The target was a DUF3630 family protein from an unclassified Okeania.

Target sequence: MTQQQIATSPGLLEQLQELLQHPDFGFDVEIEQLTGATIYTFDTERSNFDLILESQSAILMQYYFIPSPDGEIDYWDVEFKKAHQIESVQKFLDLIK

Starting antibody Fv, numbered sequentially along each chain: VH: QVQLQQPGTDLVKPGASVKLSCKASGYTFTSAFMHWVKQRPGQGLEWIGNIYPEDDEINQNEKFKNKATLTVDKSSSTAYMHLSSLTSEDSAVYYCAILLVRRSYWGQGTTLTVSS VL: DIVMTQSQKFMSTSVGDRVSVTCKASQNIYLYLAWYQQKPGQSPKALIYSTSVRESGVPDRFTGSGSGTDFTLTISDVQSEDLTEYFCEQYFSEVRTFGGGTKLEIK

The two are predicted to dock like this:
């Protein structure tokens, strides 16, 4: 199975939405609605992710957690690392591991 | 405390090159990108590029591809920007900065004057 | 590259007024926008990230709004120390870009 075949399948957006909200996903997801887009935010051990879903595109913004440079215990900051075009559920799963 | 220490001024002649420095302290130098930003008098901020000291990953504004070269010296926690073929258009304040999403840390800037 | 446009370079206002600084992105940047303040002779200071979230210590008279391509920094009850320069910045892409700046001046 190729990523292009998965990306052209009807319902990629729906599949991702269902995955992110499934109890077995394993990460707490925050949801923000924008005009024309929905942003799903969650943290893994090393990264903060925003998955931006629109009608025909999925973009995964990846940030790494950085301890605050000034040493404040209660604050972690993030630094942008990369934006990924998501063409398939498998690519999404591979990136967040 | 994070500190980014830059020389205050540098005066150079047209056609020459210069290597601007930014000495970092107060954090783990390899843990964040070092950014460089240009500001001409009376004008806005212009992002030049960044470098990740851990592995020398560079991302750069295409406008500065042939003008600026970014390097680091991990042993001295110092970032460098080499500017070549200087013209009066290169006269500006040059900042080094750490640009995290929630916080930023800026050097005081080096004022570069390109004049005969 | 994503072009950030602040269409007014100068704006006149008075202490106590409400003023809005605008910023337009050349493509959808969702909420990945920051605002900076810069006083003469000083380095830039971050005010707002993620379009509307004030950084610690920033007075609540500064508010950010917008999404997508159109963004606004609003200053209510302008103080004399607010009569300086403001820049927007996008951090949606690896190549960060700034607006050209808007300087607030006394009317």
């Amino acid at each position: 199975m190729t990523q292009q075949q998965i990306a052209t399948s009807p319902g990629l957006l729906e599949q991702l939405q269902e995955l992110l909200q499934h109890p077995d996903f394993g990460f707490d997801v925050e949801i923000e609605q924008l005009t024309g887009a929905t942003i799903y935010t969650f943290d893994t051990e090393r990264s903060n992710f925003d998955l931006i879903l629109e009608s025909q595109s999925a973009i995964l913004m990846q940030y790494y957690f950085i301890p605050s440079p000034d040493g404040e215990i209660d604050y972690w900051d993030v630094e942008f690392k990369k934006a990924h075009q998501i063409e398939s559920v498998q690519k999404f799963l591979d990136l967040i591991k | 405390q994070v500190q980014l220490q830059q020389p205050g001024t540098d005066l150079v002649k047209p056609g020459a090159s210069v290597k601007l420095s930014c000495k970092a302290s107060g954090y783990t130098f390899t843990s964040a990108f070092m950014h460089w930003v240009k500001q001409r008098p009376g004008q806005g901020l212009e992002w030049i590029g960044n470098i990740y000291p851990e592995d020398d990953e560079i991302n750069q504004n295409e406008k500065f591809k042939n003008k600026a070269t970014l390097t680091v010296d991990k042993s001295s926690s110092t970032a460098y920007m080499h500017l070549s073929s200087l013209t009066s258009e290169d006269s500006a304040v040059y900042y080094c900065a750490i640009l995290l999403v929630r916080r930023s840390y800026w050097g005081q800037g080096t004022t570069l004057t390109v004049s005969s | 590259d994503i072009v950030m446009t602040q269409s007014q370079k100068f704006m006149s206002t008075s202490v106590g007024d409400r003023v809005s600084v605008t910023c337009k992105a050349s493509q959808n940047i969702y909420l990945y926008l920051a605002w900076y303040q810069q006083k003469p002779g000083q380095s830039p200071k971050a005010l707002i990230y993620s379009t509307s979230v004030r950084e610690s210590g920033v007075p609540d008279r500064f508010t950010g709004s917008g999404s997508g391509t159109d963004f606004t920094l609003t200053i209510s009850d302008v103080q004399s120390e607010d009569l300086t320069e403001y820049f927007c910045e996008q951090y949606f892409s690896e190549v960060r870009t700034f607006g050209g700046g808007t300087k607030l001046e006394i009317k």

Every structure here was computed, and every binding outcome was a prediction drawn from those structures rather than a measurement.

## Trial 1: heavy A32V

It seemed from the prediction that heavy A32V left affinity for the target higher. The alanine, in CDR-H1, had made no lasting contact, whereas valine just reached target I66 and E79. Its extra methyl groups may have filled a little space at the edge of the interface. The substitution entered the working design.

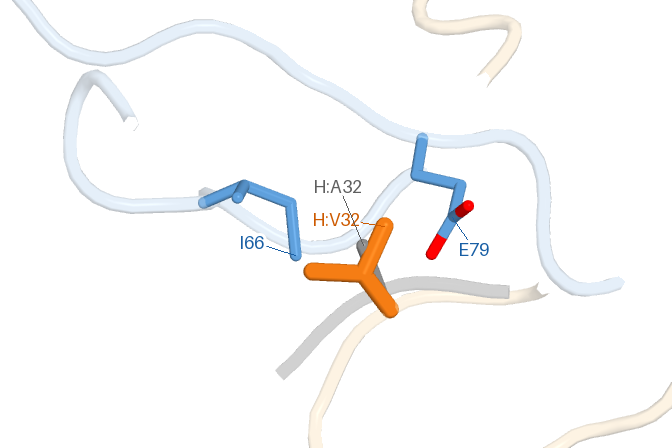
Heavy A32V beside target I66 and E79, with the old side chain in gray, the new one in orange and target residues in blue. Throughout, dashed lines are the polar contacts of just the one model drawn; the text follows the consensus of the predictions, so the two can differ.

## Trial 2: heavy Y52L

When the working design was edited by heavy Y52L, it was predicted to bind less strongly. Neither tyrosine nor leucine at this CDR-H2 position held a steady contact with the target, so the contacts offered no explanation. Tyrosine stayed.

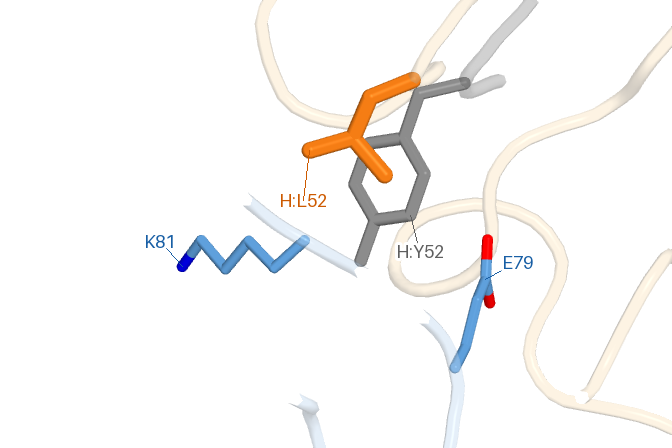
Heavy Y52L, shown with target E79 and K81.

## Trial 3: light Y30V

Applied to the working design, light Y30V was predicted to be detrimental to binding. This CDR-L1 tyrosine had lain against target L34, A37, I52 and E54, and hydrogen-bonded to E54. Valine kept target I52 and picked up I39, while light L31 moved from target L34 to I39. Light N28 took over the bonding to target E54, but that apparently could not replace the ring's broad coverage. The valine was dropped.

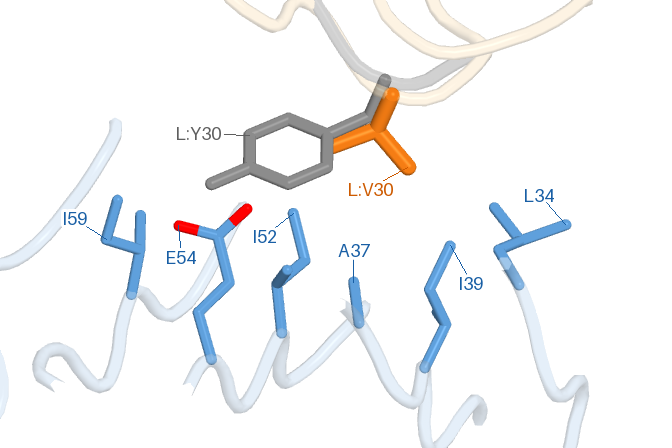
Light Y30V among target L34, A37, I39, I52 and E54.

## Trial 4: light Y30A

The same position was changed by light Y30A, and what followed for predicted binding was severe impairment. Alanine only grazed target L34 and I39, and a new contact between heavy V2 and target D70 did not compensate. The decline from tyrosine through valine to alanine suggested that this largely hydrophobic patch needed a side chain big enough to cover it. Tyrosine was retained.

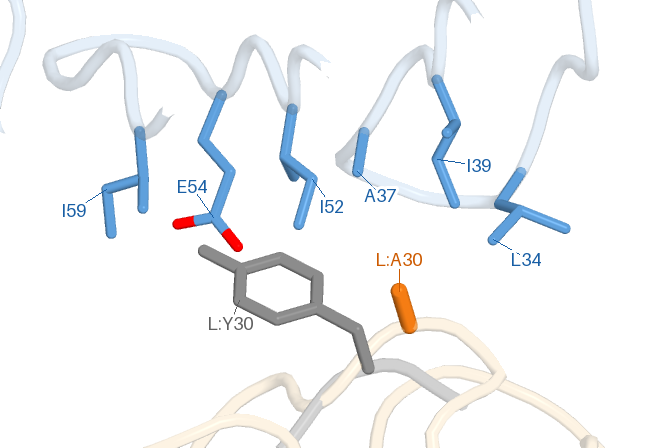
Light Y30A, with target L34, A37, I39, I52 and E54 nearby.

## Trial 5: light Y32M

Light Y32M appeared to leave computed affinity far lower. Also in CDR-L1, this tyrosine had hydrogen-bonded to target D50 and nestled against D50, I52, M61 and Y63. Methionine kept only the contact with target D50, without the hydrogen bond, and heavy L100 lost target I66. A flexible, nonpolar chain seemed a poor stand-in for a flat ring with a polar tip, and it was discarded.

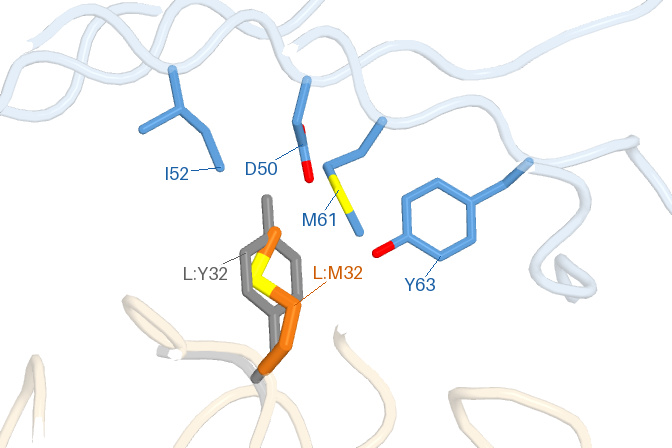
Light Y32M facing target D50, I52, M61 and Y63.

## Trial 6: light Y32V

Edited by light Y32V, the binder was expected to bind much less strongly. Valine, probably too short for the site, held none of the tyrosine's contacts. The damage spread as well: light Y30 lost target L34 and A37, and light E94 lost target F80, although light N28 gained a hydrogen bond to target E54. The working design stood.

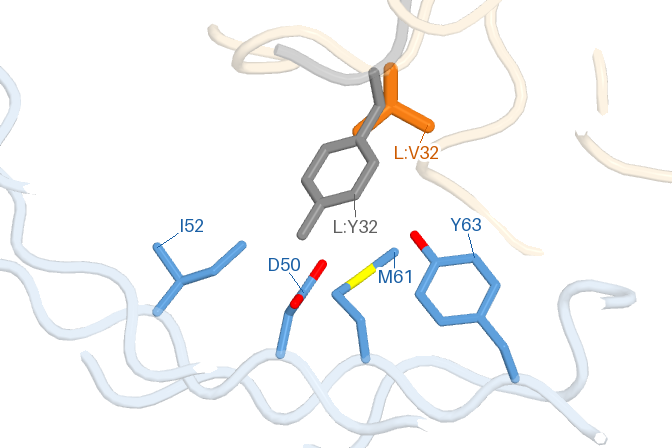
Light Y32V, shown with target D50, I52, M61 and Y63.

## Trial 7: light Y30D

Light Y30D was predicted to be highly detrimental to binding. Aspartate gave up the ring's packing and put a negative charge near target E54, the tyrosine's former hydrogen-bond partner. Light N28 again bonded to that glutamate, but contacts with target I66 and F80 were lost elsewhere. Repulsion probably compounded the lost coverage, and the substitution was set aside.

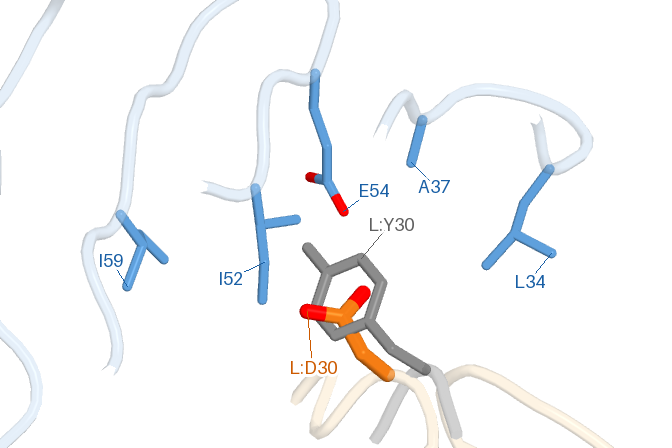
Light Y30D near target L34, A37, I52 and E54.

## Trial 8: light Y32D

The binder was changed by light Y32D, and the modelled result was a large impairment of binding. Aspartate formed a hydrogen bond with target Y63, but it lost the tyrosine's packing and sat close to the like charge of target D50. One new polar contact was apparently little return for those costs. The aspartate was not kept.

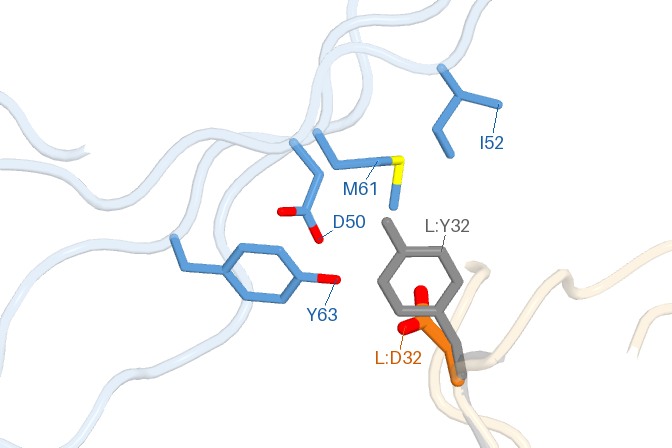
Light Y32D beside target D50, I52, M61 and Y63.

## Trial 9: light Y32I

It seemed that light Y32I left predicted affinity much lower. Of the tyrosine's partners, isoleucine merely brushed target Y63. As with valine, light Y30 lost target L34 and light E94 lost target F80. Hydrophobic character alone did not appear to satisfy this site, and the tyrosine remained.

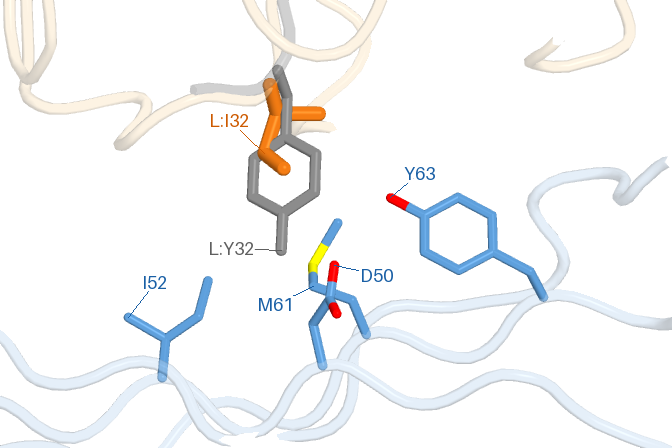
Light Y32I, with target D50, I52, M61 and Y63 around it.

## Trial 10: light E55A

With the substitution light E55A, the binder was predicted to bind more strongly. Neither residue at this CDR-L2 position made steady contact with the target, but the heavy chain's contacts rearranged. Heavy V2 and Y27 settled against target W76, and heavy V32 against target I66. Meanwhile heavy V2 left target P69, heavy L100 left target I66, and heavy R103 lost its salt bridge to target D70.

Removing a negative charge may have eased the approach to an acidic target, though no direct contact established the cause. The alanine joined heavy V32 in the working design.

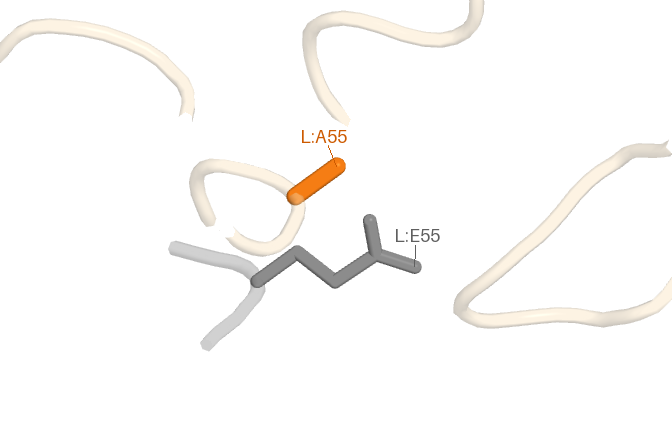
Light E55A, with no target residue close enough to be drawn.

## Trial 11: heavy S31F

Applied to this new working design, heavy S31F was predicted to be roughly neutral for binding. Serine and phenylalanine alike only skimmed target I66 and E79 from CDR-H1, so the larger side chain found no real packing. Heavy R102 gained a hydrogen bond to target Y75, with no evident benefit. Serine stayed.

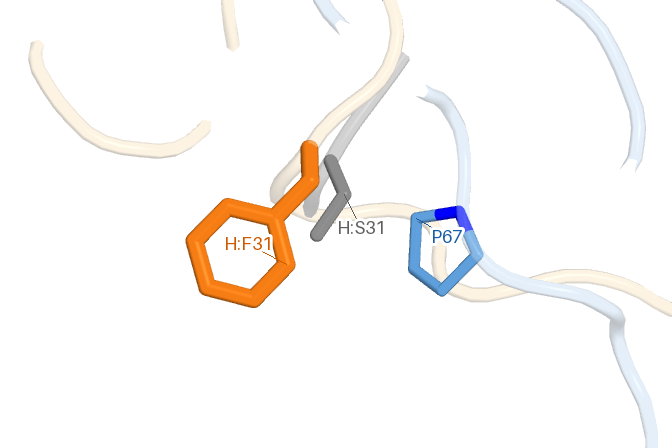
Heavy S31F, shown with target P67.

## Trial 12: heavy Y52L

Heavy Y52L was tried again, now alongside light A55, and what followed was again an impairment of predicted binding. Tyrosine had lightly touched target R46 and K81, and leucine reached only K81. Heavy V2, Y27 and L100 came off target W76, while contacts with target P69, D70 and the W76 backbone appeared. The ring may have supported the surrounding loops, since its own contacts were too faint to explain the loss. It was retained.

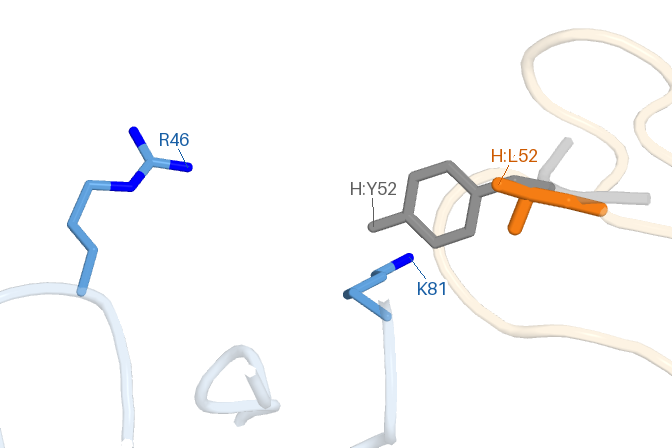
Heavy Y52L near target R46 and K81.

## Trial 13: heavy Y27M

Heavy Y27M appeared to leave modelled affinity lower. The CDR-H1 tyrosine had rested on target W76, while methionine lay against target P69. Heavy V2 and L100 also traded target W76 for P69, with L100 regaining target I66, and heavy R103 lost a hydrogen bond to the target's W76 backbone. A rigid aromatic ring may have suited this target loop better than a flexible chain. The methionine was dropped.

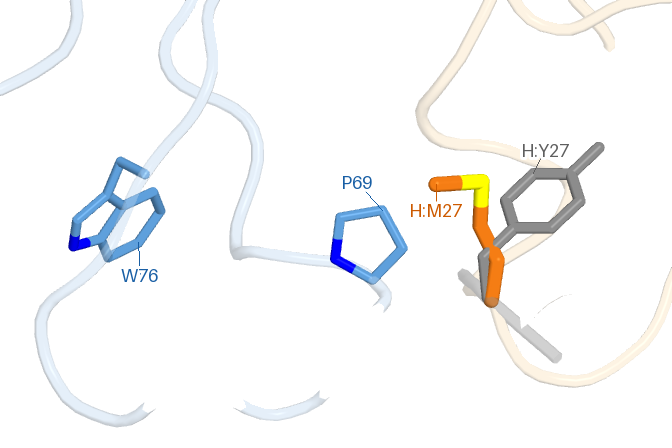
Heavy Y27M beside target P69 and W76.

## Trial 14: light Y32R

When edited by light Y32R, the binder was expected to bind far less strongly. Arginine made a salt bridge with target D50 and a hydrogen bond with target Y63, yet the tyrosine's packing against target D50, I52, M61 and Y63 was gone. Even a complementary charge could not make up for that, which pointed to the ring's fit as the likely requirement. The working design was unchanged.

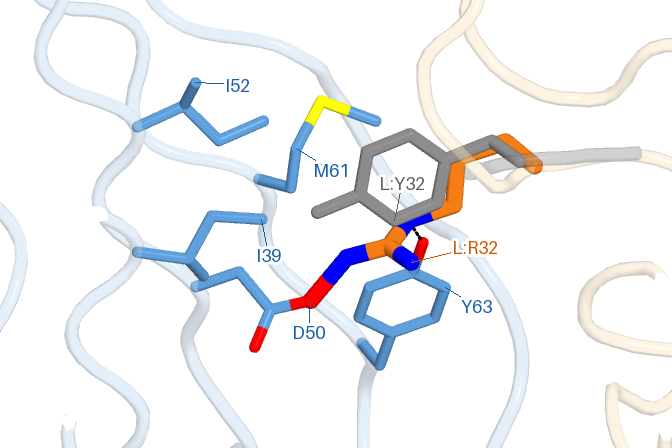
Light Y32R among target I39, D50, I52, M61 and Y63.

## Trial 15: heavy Y105K

Heavy Y105K was predicted to be about neutral for binding. The tyrosine, at the end of CDR-H3, had leaned on target W76, and lysine found no stable partner. Heavy Y27 also lost that tryptophan, but heavy I98 gained it. The tyrosine's contact therefore looked dispensable, though with nothing gained the substitution was not adopted.

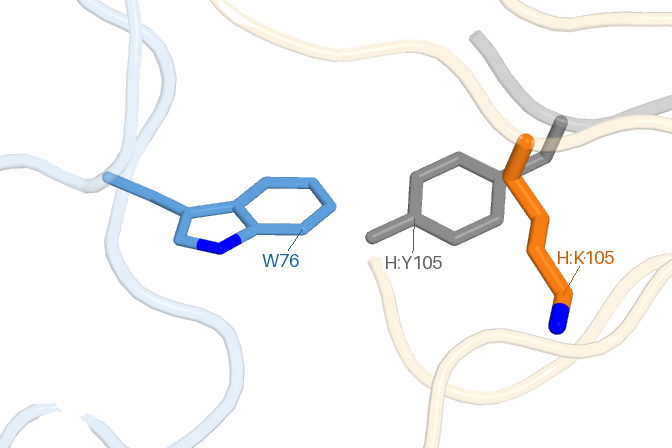
Heavy Y105K, shown with target W76.

## Trial 16: heavy V101A

The binder was changed by heavy V101A, and the computed consequence was a steep loss of binding. This CDR-H3 valine had packed against target Y63 and V78 while its backbone hydrogen-bonded to that of V78. Alanine preserved that bond and added one from its backbone to target D77, but lost the packing. Nearby heavy residues left target W76 and picked up target P69, I66 and D70. Backbone bonding apparently needed the support of the valine's hydrophobic bulk, so valine stayed.

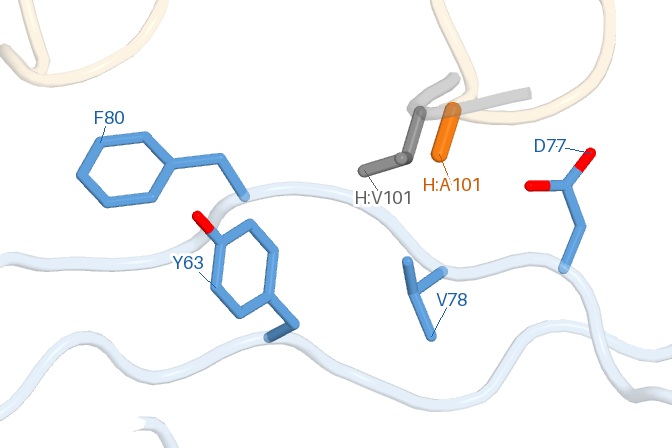
Heavy V101A facing target Y63, D77, V78 and F80.

## Trial 17: heavy Y105W

It seemed that heavy Y105W left predicted affinity lower. Tryptophan lay on target P69 rather than W76, and the binder shifted on the target. Heavy R103 gained a hydrogen bond to target S68 and a salt bridge to target D70, but heavy V2 and Y27 lost target W76, and heavy V32 lost target I66. Since lysine had been tolerated here, the bulky double ring was a likelier cause than the absence of tyrosine. It was discarded.

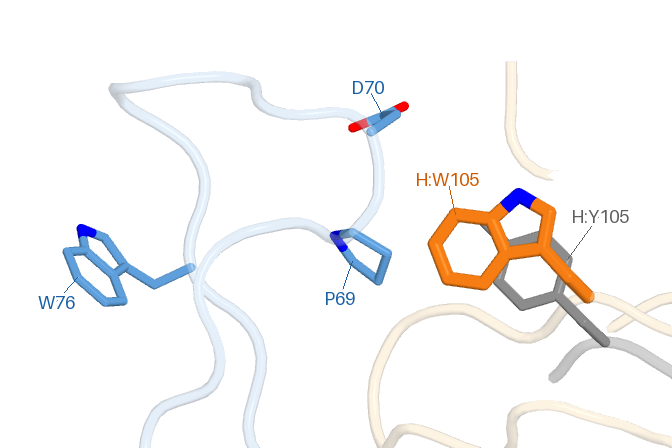
Heavy Y105W near target P69, D70 and W76.

## Trial 18: light L31K

Edited by light L31K, the binder was predicted to bind more strongly. The CDR-L1 leucine had rested on target L34. Lysine instead formed a salt bridge with target E32 and packed against target I39, probably making use of both its charged tip and its hydrocarbon stem. Heavy V2, Y27 and L100 left target W76, while contacts with target P69, I66 and D77 were gained. Similar shifts had accompanied losses in other trials, so the lysine's own contacts were the more plausible reason. It was carried forward.

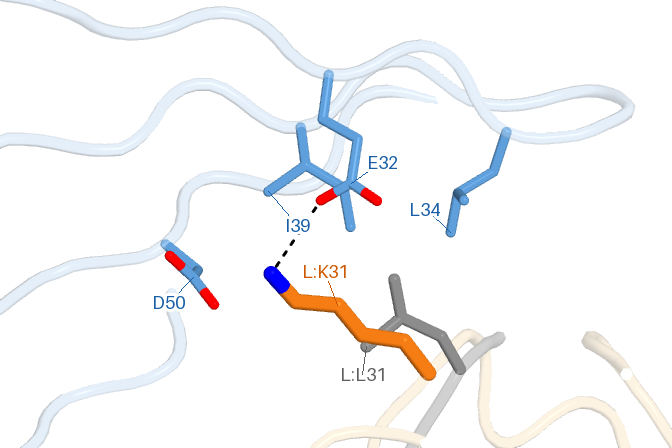
Light L31K among target E32, L34, I39 and D50.

## What the predictions favored

The best design combined heavy A32V + light E55A + light L31K, and was predicted to bind far better than the start, with a confidently modelled interface.

Final sequences: VH: QVQLQQPGTDLVKPGASVKLSCKASGYTFTSVFMHWVKQRPGQGLEWIGNIYPEDDEINQNEKFKNKATLTVDKSSSTAYMHLSSLTSEDSAVYYCAILLVRRSYWGQGTTLTVSS VL: DIVMTQSQKFMSTSVGDRVSVTCKASQNIYKYLAWYQQKPGQSPKALIYSTSVRASGVPDRFTGSGSGTDFTLTISDVQSEDLTEYFCEQYFSEVRTFGGGTKLEIK

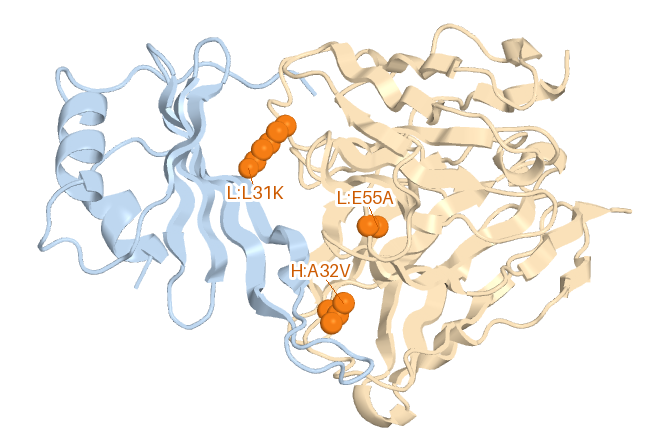
The final complex, with the target in pale blue, the binder in pale orange and the side chains that differ from the start as orange spheres.

The predictions favored tyrosines at light 30 and 32, each covering a partly hydrophobic patch and hydrogen-bonding to an acid, target E54 and D50 respectively. They also favored valine at heavy 101, packed against target Y63 and V78 and paired with the V78 backbone. Heavy R102 and R103 engaged target D77, and heavy E57 paired with target K81, though these were never varied.

Around this core, the models preferred valine at heavy 32 beside target I66, lysine at light 31 within reach of target E32, and alanine over glutamate at light 55. Tyrosine outperformed the alternative tried at heavy 27 and 52, while heavy 31 and 105 allowed some variation.

The changes to avoid, on these predictions, were shrinking light Y30 or heavy V101, placing acids beside target D50 or E54, putting tryptophan at heavy 105, and trading the ring of light Y32 for a nonaromatic side chain, even one that offered a salt bridge.